# Side-chain requirements of a minibinder against a DUF1937 protein

The site on this DUF1937 domain-containing protein from Rhodobacterales poses a problem of mixed chemistry. Nonpolar side chains lie among many acidic ones, spread over helices and loops, so a binder has to cover greasy surface while leaving nearby charges solvated or paired. All structures here are models, and the effects on binding are computed estimates that no experiment has checked.

Target sequence: MMSDFDLPHVRNWDAPALDAYAGACLFHRDARLADVISHCRGRLSYLATPYSKIARYDDGEFDPTESLECAVRAARWARLLALEGITAVSPIIQAVEMVHADFIDQQLDPLDVQFWEGWCRPLLNASGTVIVPPISGWEYSDGIWVEVCEALRTQRRVFLIKPGEEFGGDE

Starting binder, with 71 residues in three helices: MTIKEYVALRLATIIYEQAMQNAERIKDPVIRAKWEKQGERLYKLAAENPASPEIQDVLEELKRLAKEVFQ

In silico complex, binder last:
């Protein structure tokens, strides 16, 4: 028998279980920045942003330009949150720096989903909340889905920041 | 500075520095000279016009040479 809180393995942002987690005050679907600040200030948050589907050319090969753009977009959000007293740590910023640290003798496969899921897990586990900023492509990230589901299953808050909050909310 | 301009400049700088650091590992002096010239060209383009679309062309050439030489 399936619980109202059973999240599907396949990404589905319309899953009924998300409404159950919202009712339990854990899943915040259209979070205003003020709400994120009030809950997350002074605590460790995981900054979940898209990467592996974006950092590719059309033929599926790794695109280092798009890879670095992903890290910059994450860093701009991490900076915005830091100015509000929130420590939101992005695995993407660090992973991209690790990948780009040696292009000539590349020993890390930037698109190895299994490796990076394992590498990210301690940071996710140490974080009290998950923050998903409205960076284009976040909706299609299977990695973000896995991380959100893990946080919710372990009774941690998830904030999907409403688009436009980077401009001061009412603007 | 736009994200694309910033990314282009930063990526060019990273690859240029790594190209120069690895030039001594290239045994064939003709290939090493090509490698060094592409790295220098990239640095000049990035310094003069970080928005130049030619930066991507040079980056692709450096990546192609790296695959040929370092496997």
């Amino acid at each position: 028998m399936m619980s109202d809180f059973d999240l599907p393995h396949v990404r589905n942002w319309d899953a009924p279980a998300l409404d159950a987690y919202a009712g339990a005050c854990l899943f915040h679907r259209d979070a205003r920045l003020a709400d994120v600040i009030s809950h997350c200030r002074g605590r460790l948050s995981y900054l979940a942003t898209p990467y592996s589907k974006i950092a590719r050319y059309d033929d599926g090969e790794f695109d280092p330009t798009e890879s670095l753009e992903c890290a910059v977009r994450a860093a701009r959000w991490a900076r915005l949150l830091a100015l509000e007293g929130i420590t939101a740590v992005s695995p993407i910023i660090q992973a991209v720096e690790m990948v780009h640290a040696d292009f000539i003798d590349q020993q890390l496969d930037p698109l190895d989903v299994q490796f990076w899921e394992g590498w990210c897990r301690p940071l996710l586990n140490a974080s009290g909340t998950v923050i998903v900023p409205p960076i284009s492509g976040w909706e299609y990230s299977d990695g973000i889905w896995v991380e959100v589901c893990e946080a919710l299953r372990t009774q941690r808050r998830v904030f999907l920041i409403k688009p436009g909050e980077e401009f001061g909310g009412d603007e | 500075m736009t994200i694309k301009e910033y990314v282009a400049l930063r990526l060019a700088t990273i690859i240029y520095e790594q190209a120069m650091q690895n030039a001594e590992r290239i045994k064939d002096p003709v290939i090493r000279a090509k490698w060094e010239k592409q790295g220098e060209r990239l640095y000049k383009l990035a310094a003069e016009n970080p928005a130049s679309p030619e930066i991507q062309d040079v980056l692709e050439e450096l990546k192609r040479l790296a695959k040929e030489v370092f496997q």

Helix 1 of the binder makes most of the initial contacts, running from the target helix that bears Thr65 and Val72 to the target loop that bears Phe103 and Ile104. Each mutant is compared with the baseline, meaning the best design so far, which at first is the starting binder.

## 1. Leu11 to Asn and Lys63 to Phe

Binder Leu11, in helix 1, rests against target Pro64, Thr65 and Phe103, while Lys63, in helix 3, has no lasting partner. The double mutant underperforms in silico and is dropped. It cannot be placed reliably on the target. A polar amide may suit the leucine's nonpolar surroundings poorly, but this comparison cannot separate the two mutations.

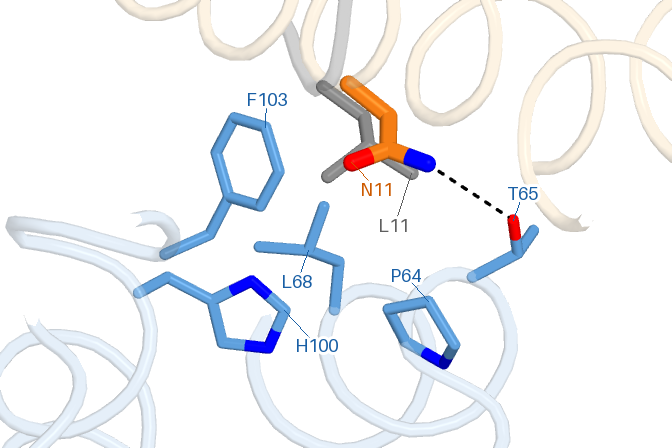
Leu11 to Asn near target Pro64, Thr65 and Phe103, with the old side chain gray, the new one orange and target residues blue. In every panel, a dashed line is a polar contact in that particular model; a bond that most other predictions lack is treated as absent in the text.

## 2. Asn22 to Asp

Asn22, late in binder helix 1, lies against target Ile104. With Asp there, the design underperforms in silico, so Asn stays. No dependable binding geometry emerges. The two side chains are similar in shape, which suggests that the added negative charge is unwelcome near target Asp105.

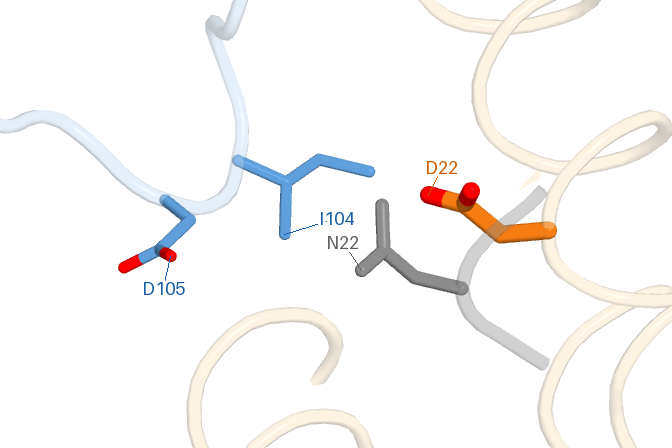
Asn22 to Asp, with target Ile104 and Asp105.

## 3. Ser52 to Asp and Glu60 to Ala

Ser52 sits in a binder loop without a regular target contact, and Glu60, in helix 3, grazes target Tyr57. The mutant matches the baseline in silico and is not adopted. Neither new residue engages the target. Binder Leu11 and Ile14 lose target Phe103, and binder Asn22 loses target Ile104, apparently at little net cost.

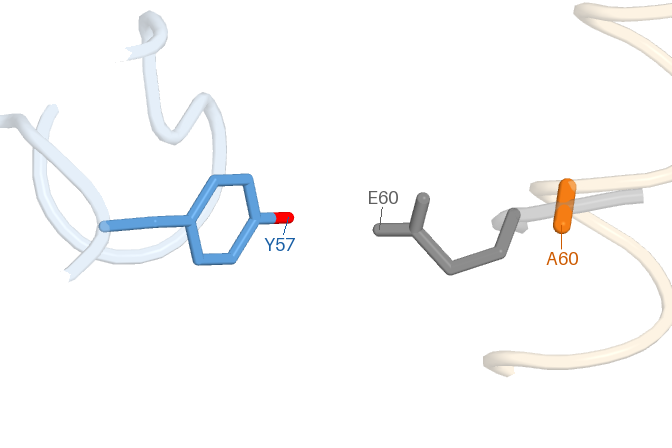
Glu60 to Ala, with target Tyr57.

## 4. Arg25 to Glu and Phe70 to Met

Binder Arg25, in helix 1, forms a salt bridge with target Asp105, and Phe70, in helix 3, leans on target Ile104. In silico the pair performs about as well as the baseline, which is retained.

Glu25 puts a like charge near Asp105, and Met70 only brushes Ile104. The three contacts lost by binder Leu11, Ile14 and Asn22 in mutant 3 disappear again. Compensation may come from binder Ile3 reaching target Glu69 and binder Lys63 hydrogen bonding to target Thr65.

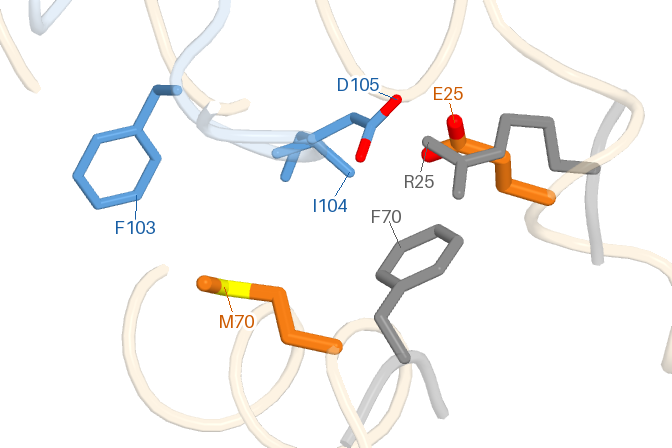
Arg25 to Glu and Phe70 to Met near target Phe103, Ile104 and Asp105, with the old binder overlaid on the new pose.

## 5. Ile3 to Tyr and Gln18 to Glu

In binder helix 1, Ile3 contacts target Val72 and Arg76. Binder Gln18 hydrogen bonds to the backbone of target His100, Ala101 and Phe103, and lies against Asp102 and Phe103. This mutant underperforms in silico and is discarded, with its placement uncertain. Glu lacks the amide that can donate hydrogen bonds to backbone carbonyls, a plausible cause, although the bulk of Tyr could also be responsible.

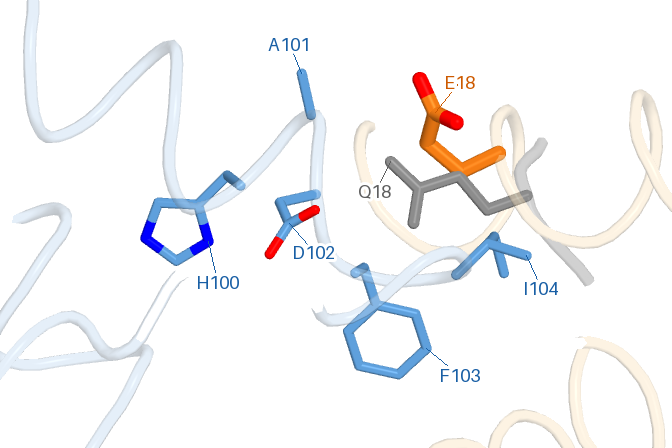
Gln18 to Glu, with target His100 through Ile104.

## 6. Lys63 to Phe

Binder Lys63, unpartnered in helix 3, now changes alone. The mutant outperforms the starting binder in silico and becomes the baseline. Phe63 settles against target Phe103, probably covering nonpolar surface that lysine leaves exposed. By implication, Leu11 to Asn is the likely liability in mutant 1.

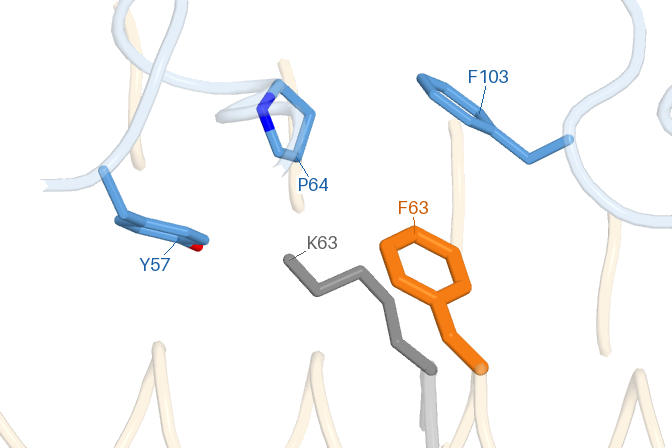
Lys63 to Phe, with target Tyr57, Pro64 and Phe103.

## 7. Lys44 to Arg

Lys44, in binder helix 2, makes no sustained contact with the target. Performance in silico is essentially unchanged, and Lys is kept. Arg finds no partner either, as might be expected of a charge-preserving exchange outside the interface.

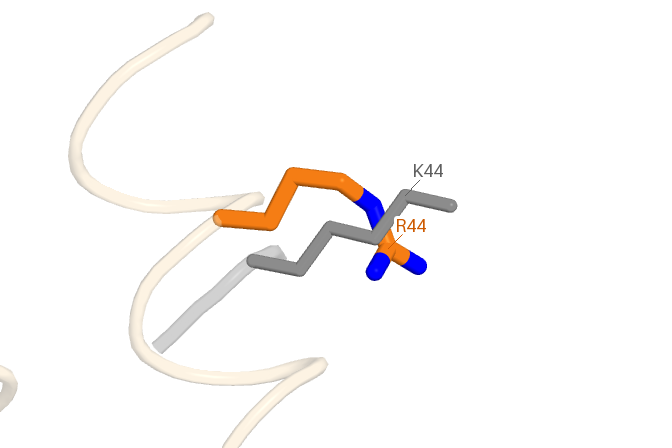
Lys44 to Arg, with no target residue near enough to draw.

## 8. Glu60 to Lys

In the current baseline, Glu60 of binder helix 3 has no persistent target contact. The Lys mutant outperforms in silico and is carried forward. Lys60 lies along target Tyr57, and binder Gln56 gains hydrogen bonds to target Tyr57 and Thr65. Since Ala brings no gain in mutant 3, the benefit probably goes beyond removing an acid: a long, positive side chain can reach the ring and suits this acidic loop.

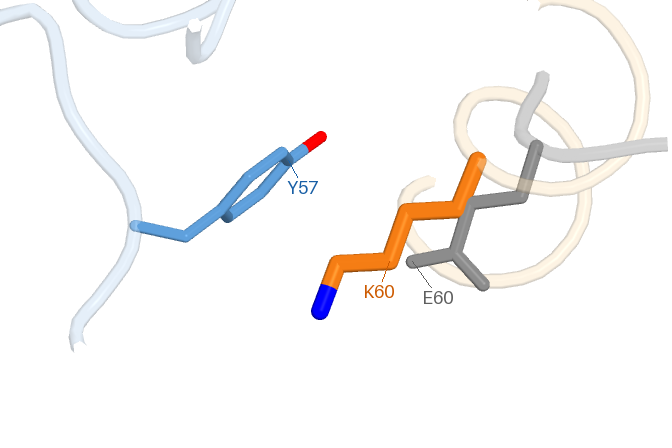
Glu60 to Lys, with target Tyr57.

## 9. Leu11 to Lys

Binder Leu11 sits among target Pro64, Thr65 and Phe103. With Lys in its place, the design underperforms by a wide margin in silico and is set aside. The model yields no trustworthy arrangement of the complex. Together with mutant 1, this suggests that the spot cannot repay the cost of stripping water from a polar or charged group.

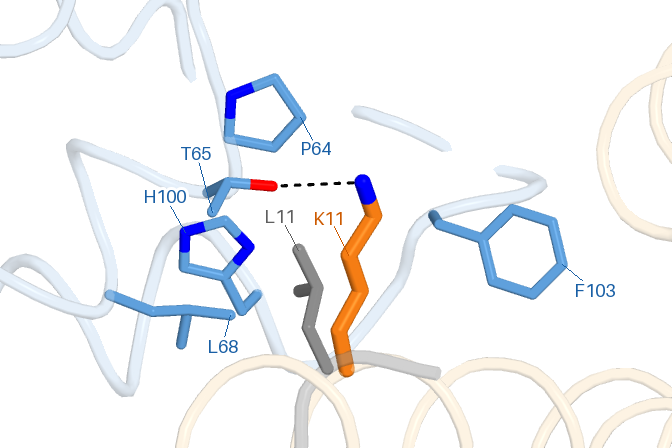
Leu11 to Lys, with target Pro64, Thr65, Leu68, His100 and Phe103.

## 10. Val7 to Ile and Lys60 to Trp

Val7, in binder helix 1, fits against target Thr65, Leu68 and Glu69, while binder Lys60 touches target Tyr57. The combination strongly underperforms in silico, and neither mutation is kept. Ile7 retains the valine's partners and adds target Val72, Trp60 still meets Tyr57, and binder Phe63 loses target Phe62. Either larger residue might crowd the interface, but the contacts do not readily explain so large a decline.

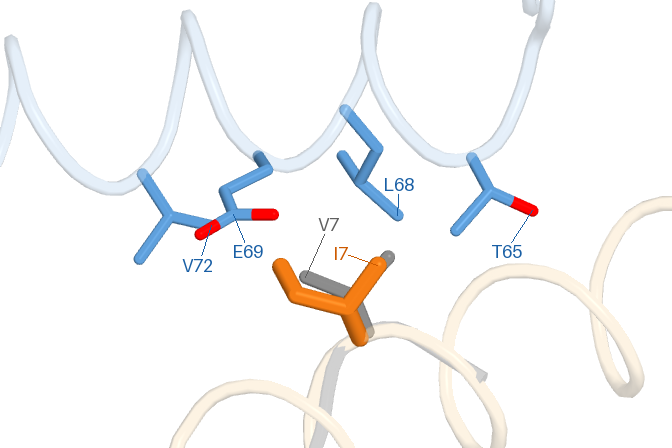
Val7 to Ile, with target Thr65, Leu68, Glu69 and Val72.

## 11. Tyr6 to Lys

Tyr6, in binder helix 1, covers target Val72. In silico the mutant underperforms, leaving the baseline as it is. Lys6 holds no contact, binder Val7 loses target Thr65, and binder Lys4 comes near the like charge of target Arg73. The aromatic ring may therefore help to seat this end of the helix.

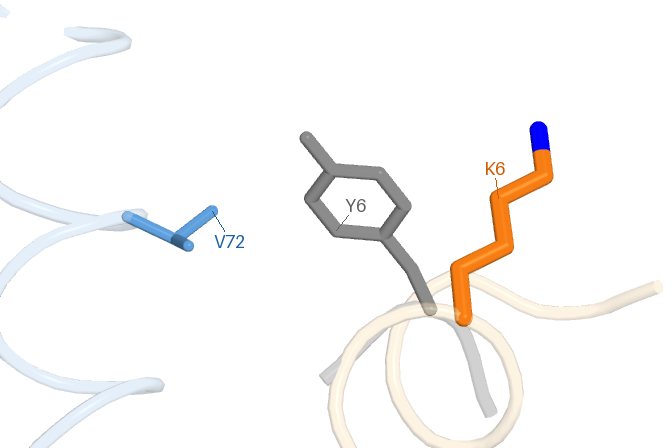
Tyr6 to Lys, with target Val72.

## 12. Val7 to Asn

This mutation puts an amide where binder Val7 meets target Thr65, Leu68 and Glu69. It underperforms in silico and is not retained. Asn7 keeps only Leu68, and binder Ile3, Lys4 and Tyr6 lose target Arg76, Glu69 and Val72, respectively. The start of helix 1 seems to loosen, which a new salt bridge from binder Lys60 to target Asp59 does not offset.

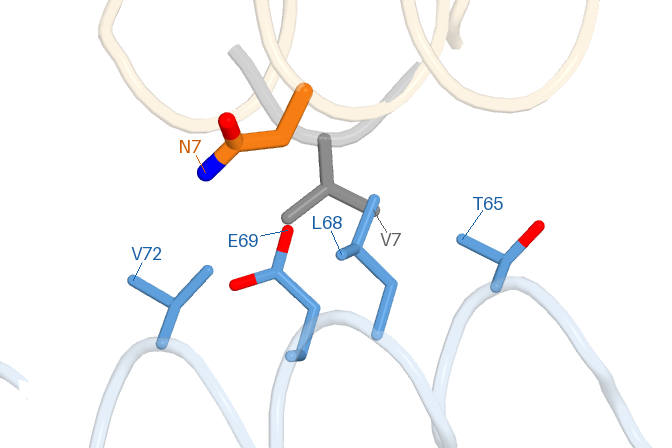
Val7 to Asn, with target Thr65, Leu68, Glu69 and Val72.

## 13. Asn22 to Asp

Binder Asn22, still against target Ile104, is now mutated in a baseline carrying Phe63 and Lys60. Here the mutant underperforms severely in silico, and Asn remains. Asp22 only skims Ile104, while binder Arg25 leaves target Asp105 to pair with target Asp102 and touch Ile104. As in mutant 2, repulsion from the acidic loop is a reasonable explanation.

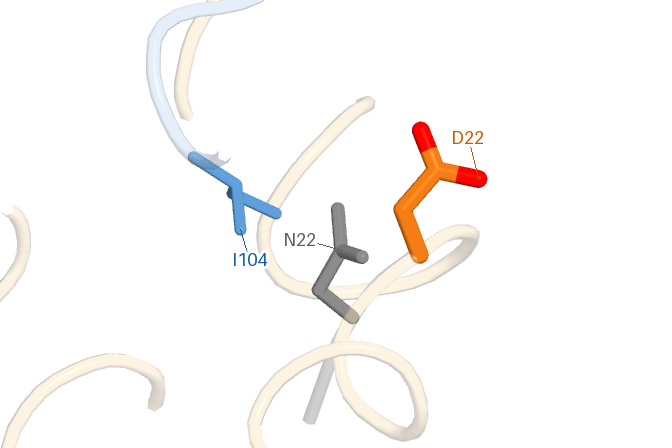
Asn22 to Asp, with target Ile104.

## 14. Val7 to Leu

Leu lengthens the side chain at binder Val7, beside target Thr65, Leu68 and Glu69. The result greatly underperforms in silico and is rejected. Its position on the target is unresolved. Because Leu is also nonpolar, size or shape is the likely problem, a reading consistent with the Ile in mutant 10.

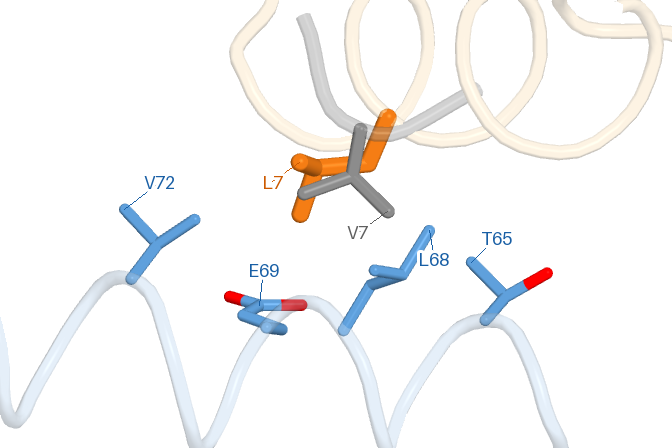
Val7 to Leu, with target Thr65, Leu68, Glu69 and Val72.

## 15. Glu24 to Asp and Glu36 to Ile

Neither Glu24, in binder helix 1, nor Glu36, in helix 2, regularly touches the target. The double mutant outperforms in silico, and both mutations enter the baseline. The new residues also stay clear of the target, so contacts do not explain the gain. An effect on the binder's own fold is possible, but neither mutation can be credited alone.

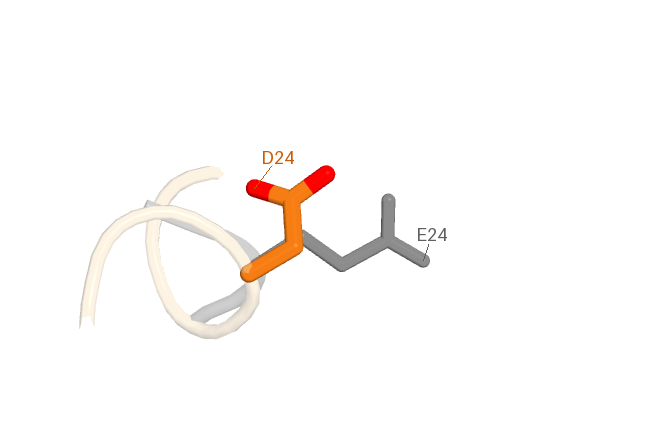
Glu24 to Asp, with no target residue close enough to show.

## 16. Arg25 to Asn

Binder Arg25 pairs with target Asp105. Exchanging it for Asn gives a mutant that markedly underperforms in silico, so Arg is preserved.

Asn25 has no target partner, binder Leu11 and Ile14 lose target Phe103, and binder Gln18 loses target Ile104. Binder Trp35, Gln56 and Lys60 gain contacts with target Phe103, Thr65 and Asp59, respectively. The missing salt bridge is unlikely to be the whole cause, since mutant 4 loses it without penalty. The surrounding sequence or the weaker helix-forming tendency of Asn may matter.

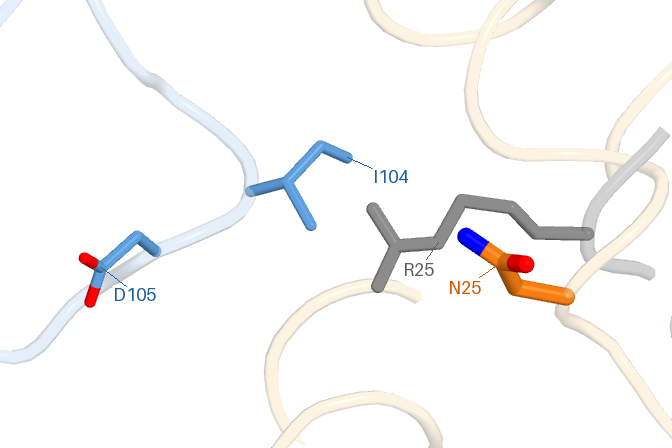
Arg25 to Asn, with target Ile104 and Asp105.

## 17. Gly39 to Ala

Gly39 lies within binder helix 2 and has no regular target contact. The Ala mutant outperforms the baseline in silico and replaces it. Ala39 adds no contact, so the effect is presumably indirect: alanine favors a helix more than glycine does and may steady the fold.

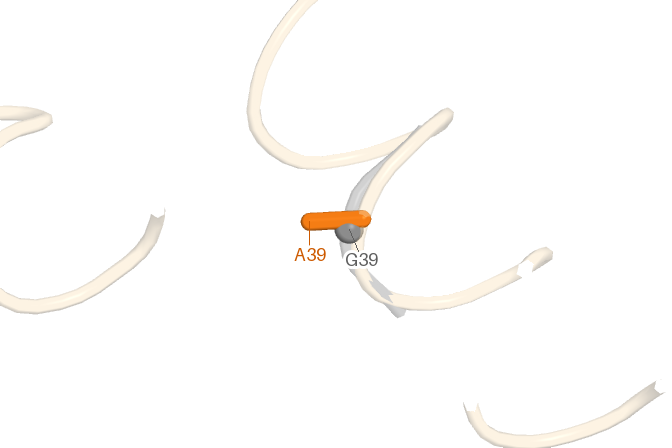
Gly39 to Ala, with no target residue near enough to draw.

## 18. Glu68 to Leu

Binder Glu68, in helix 3, lacks a consistent target partner. The mutant is on a par with the baseline in silico and is not taken up. The new leucine likewise makes no lasting contact and probably has no target surface to cover.

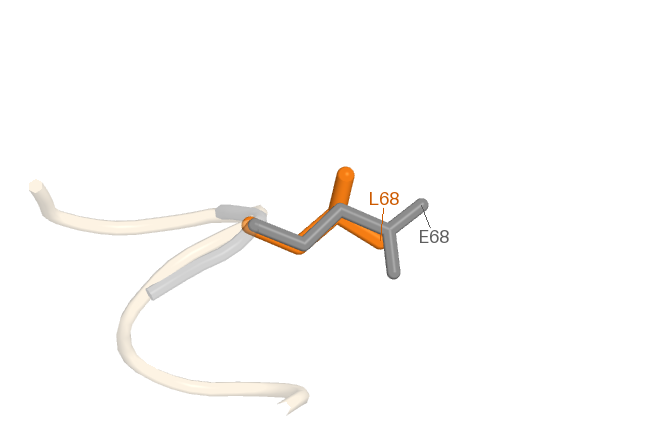
Binder Glu68 to Leu, with no target residue close enough to show.

## The final design and what the target favors

Mutant 17 is the best design overall. It carries Glu24 to Asp, Glu36 to Ile, Gly39 to Ala, Glu60 to Lys and Lys63 to Phe, and it far outperforms the starting binder in silico, with a confidently predicted interface.

Final sequence: MTIKEYVALRLATIIYEQAMQNADRIKDPVIRAKWIKQAERLYKLAAENPASPEIQDVLKELFRLAKEVFQ

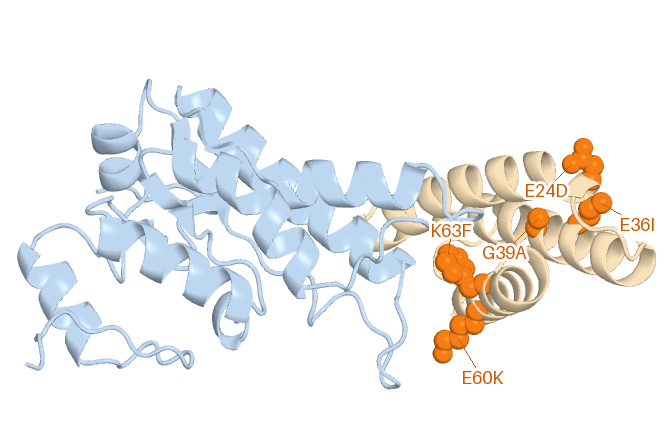
The whole final complex, with the target pale blue, the binder pale orange and side chains that differ from the start as orange spheres.

The predictions favor a closely fitted nonpolar face on binder helix 1. Compact Val7 suits target Thr65, Leu68 and Glu69, Leu11 suits target Pro64, Thr65 and Phe103, and the ring of Tyr6 covers target Val72. On binder helix 3, they favor aromatic Phe63 against target Phe62, Pro64 and Phe103, and long, positive Lys60 beside target Tyr57.

Along the target's acidic loop, the preferred binder has neutral amides at Gln18, which bonds to the backbone, and Asn22, which meets target Ile104, with Arg25 facing target Asp105. The evidence for Gln18 comes only from a double mutant, and that for Arg25 is mixed. Salt bridges from binder Lys4 and Arg10 to target Glu69 and Glu97 are also present, although no mutant tests them directly. Outside the interface, the predictions favor Ala39 over Gly, and Asp24 and Ile36 as a pair.

For predicted binding, the changes to avoid are polar or charged residues at binder position 11, larger or polar ones at position 7, Lys at position 6, Asp at position 22 and Asn at position 25.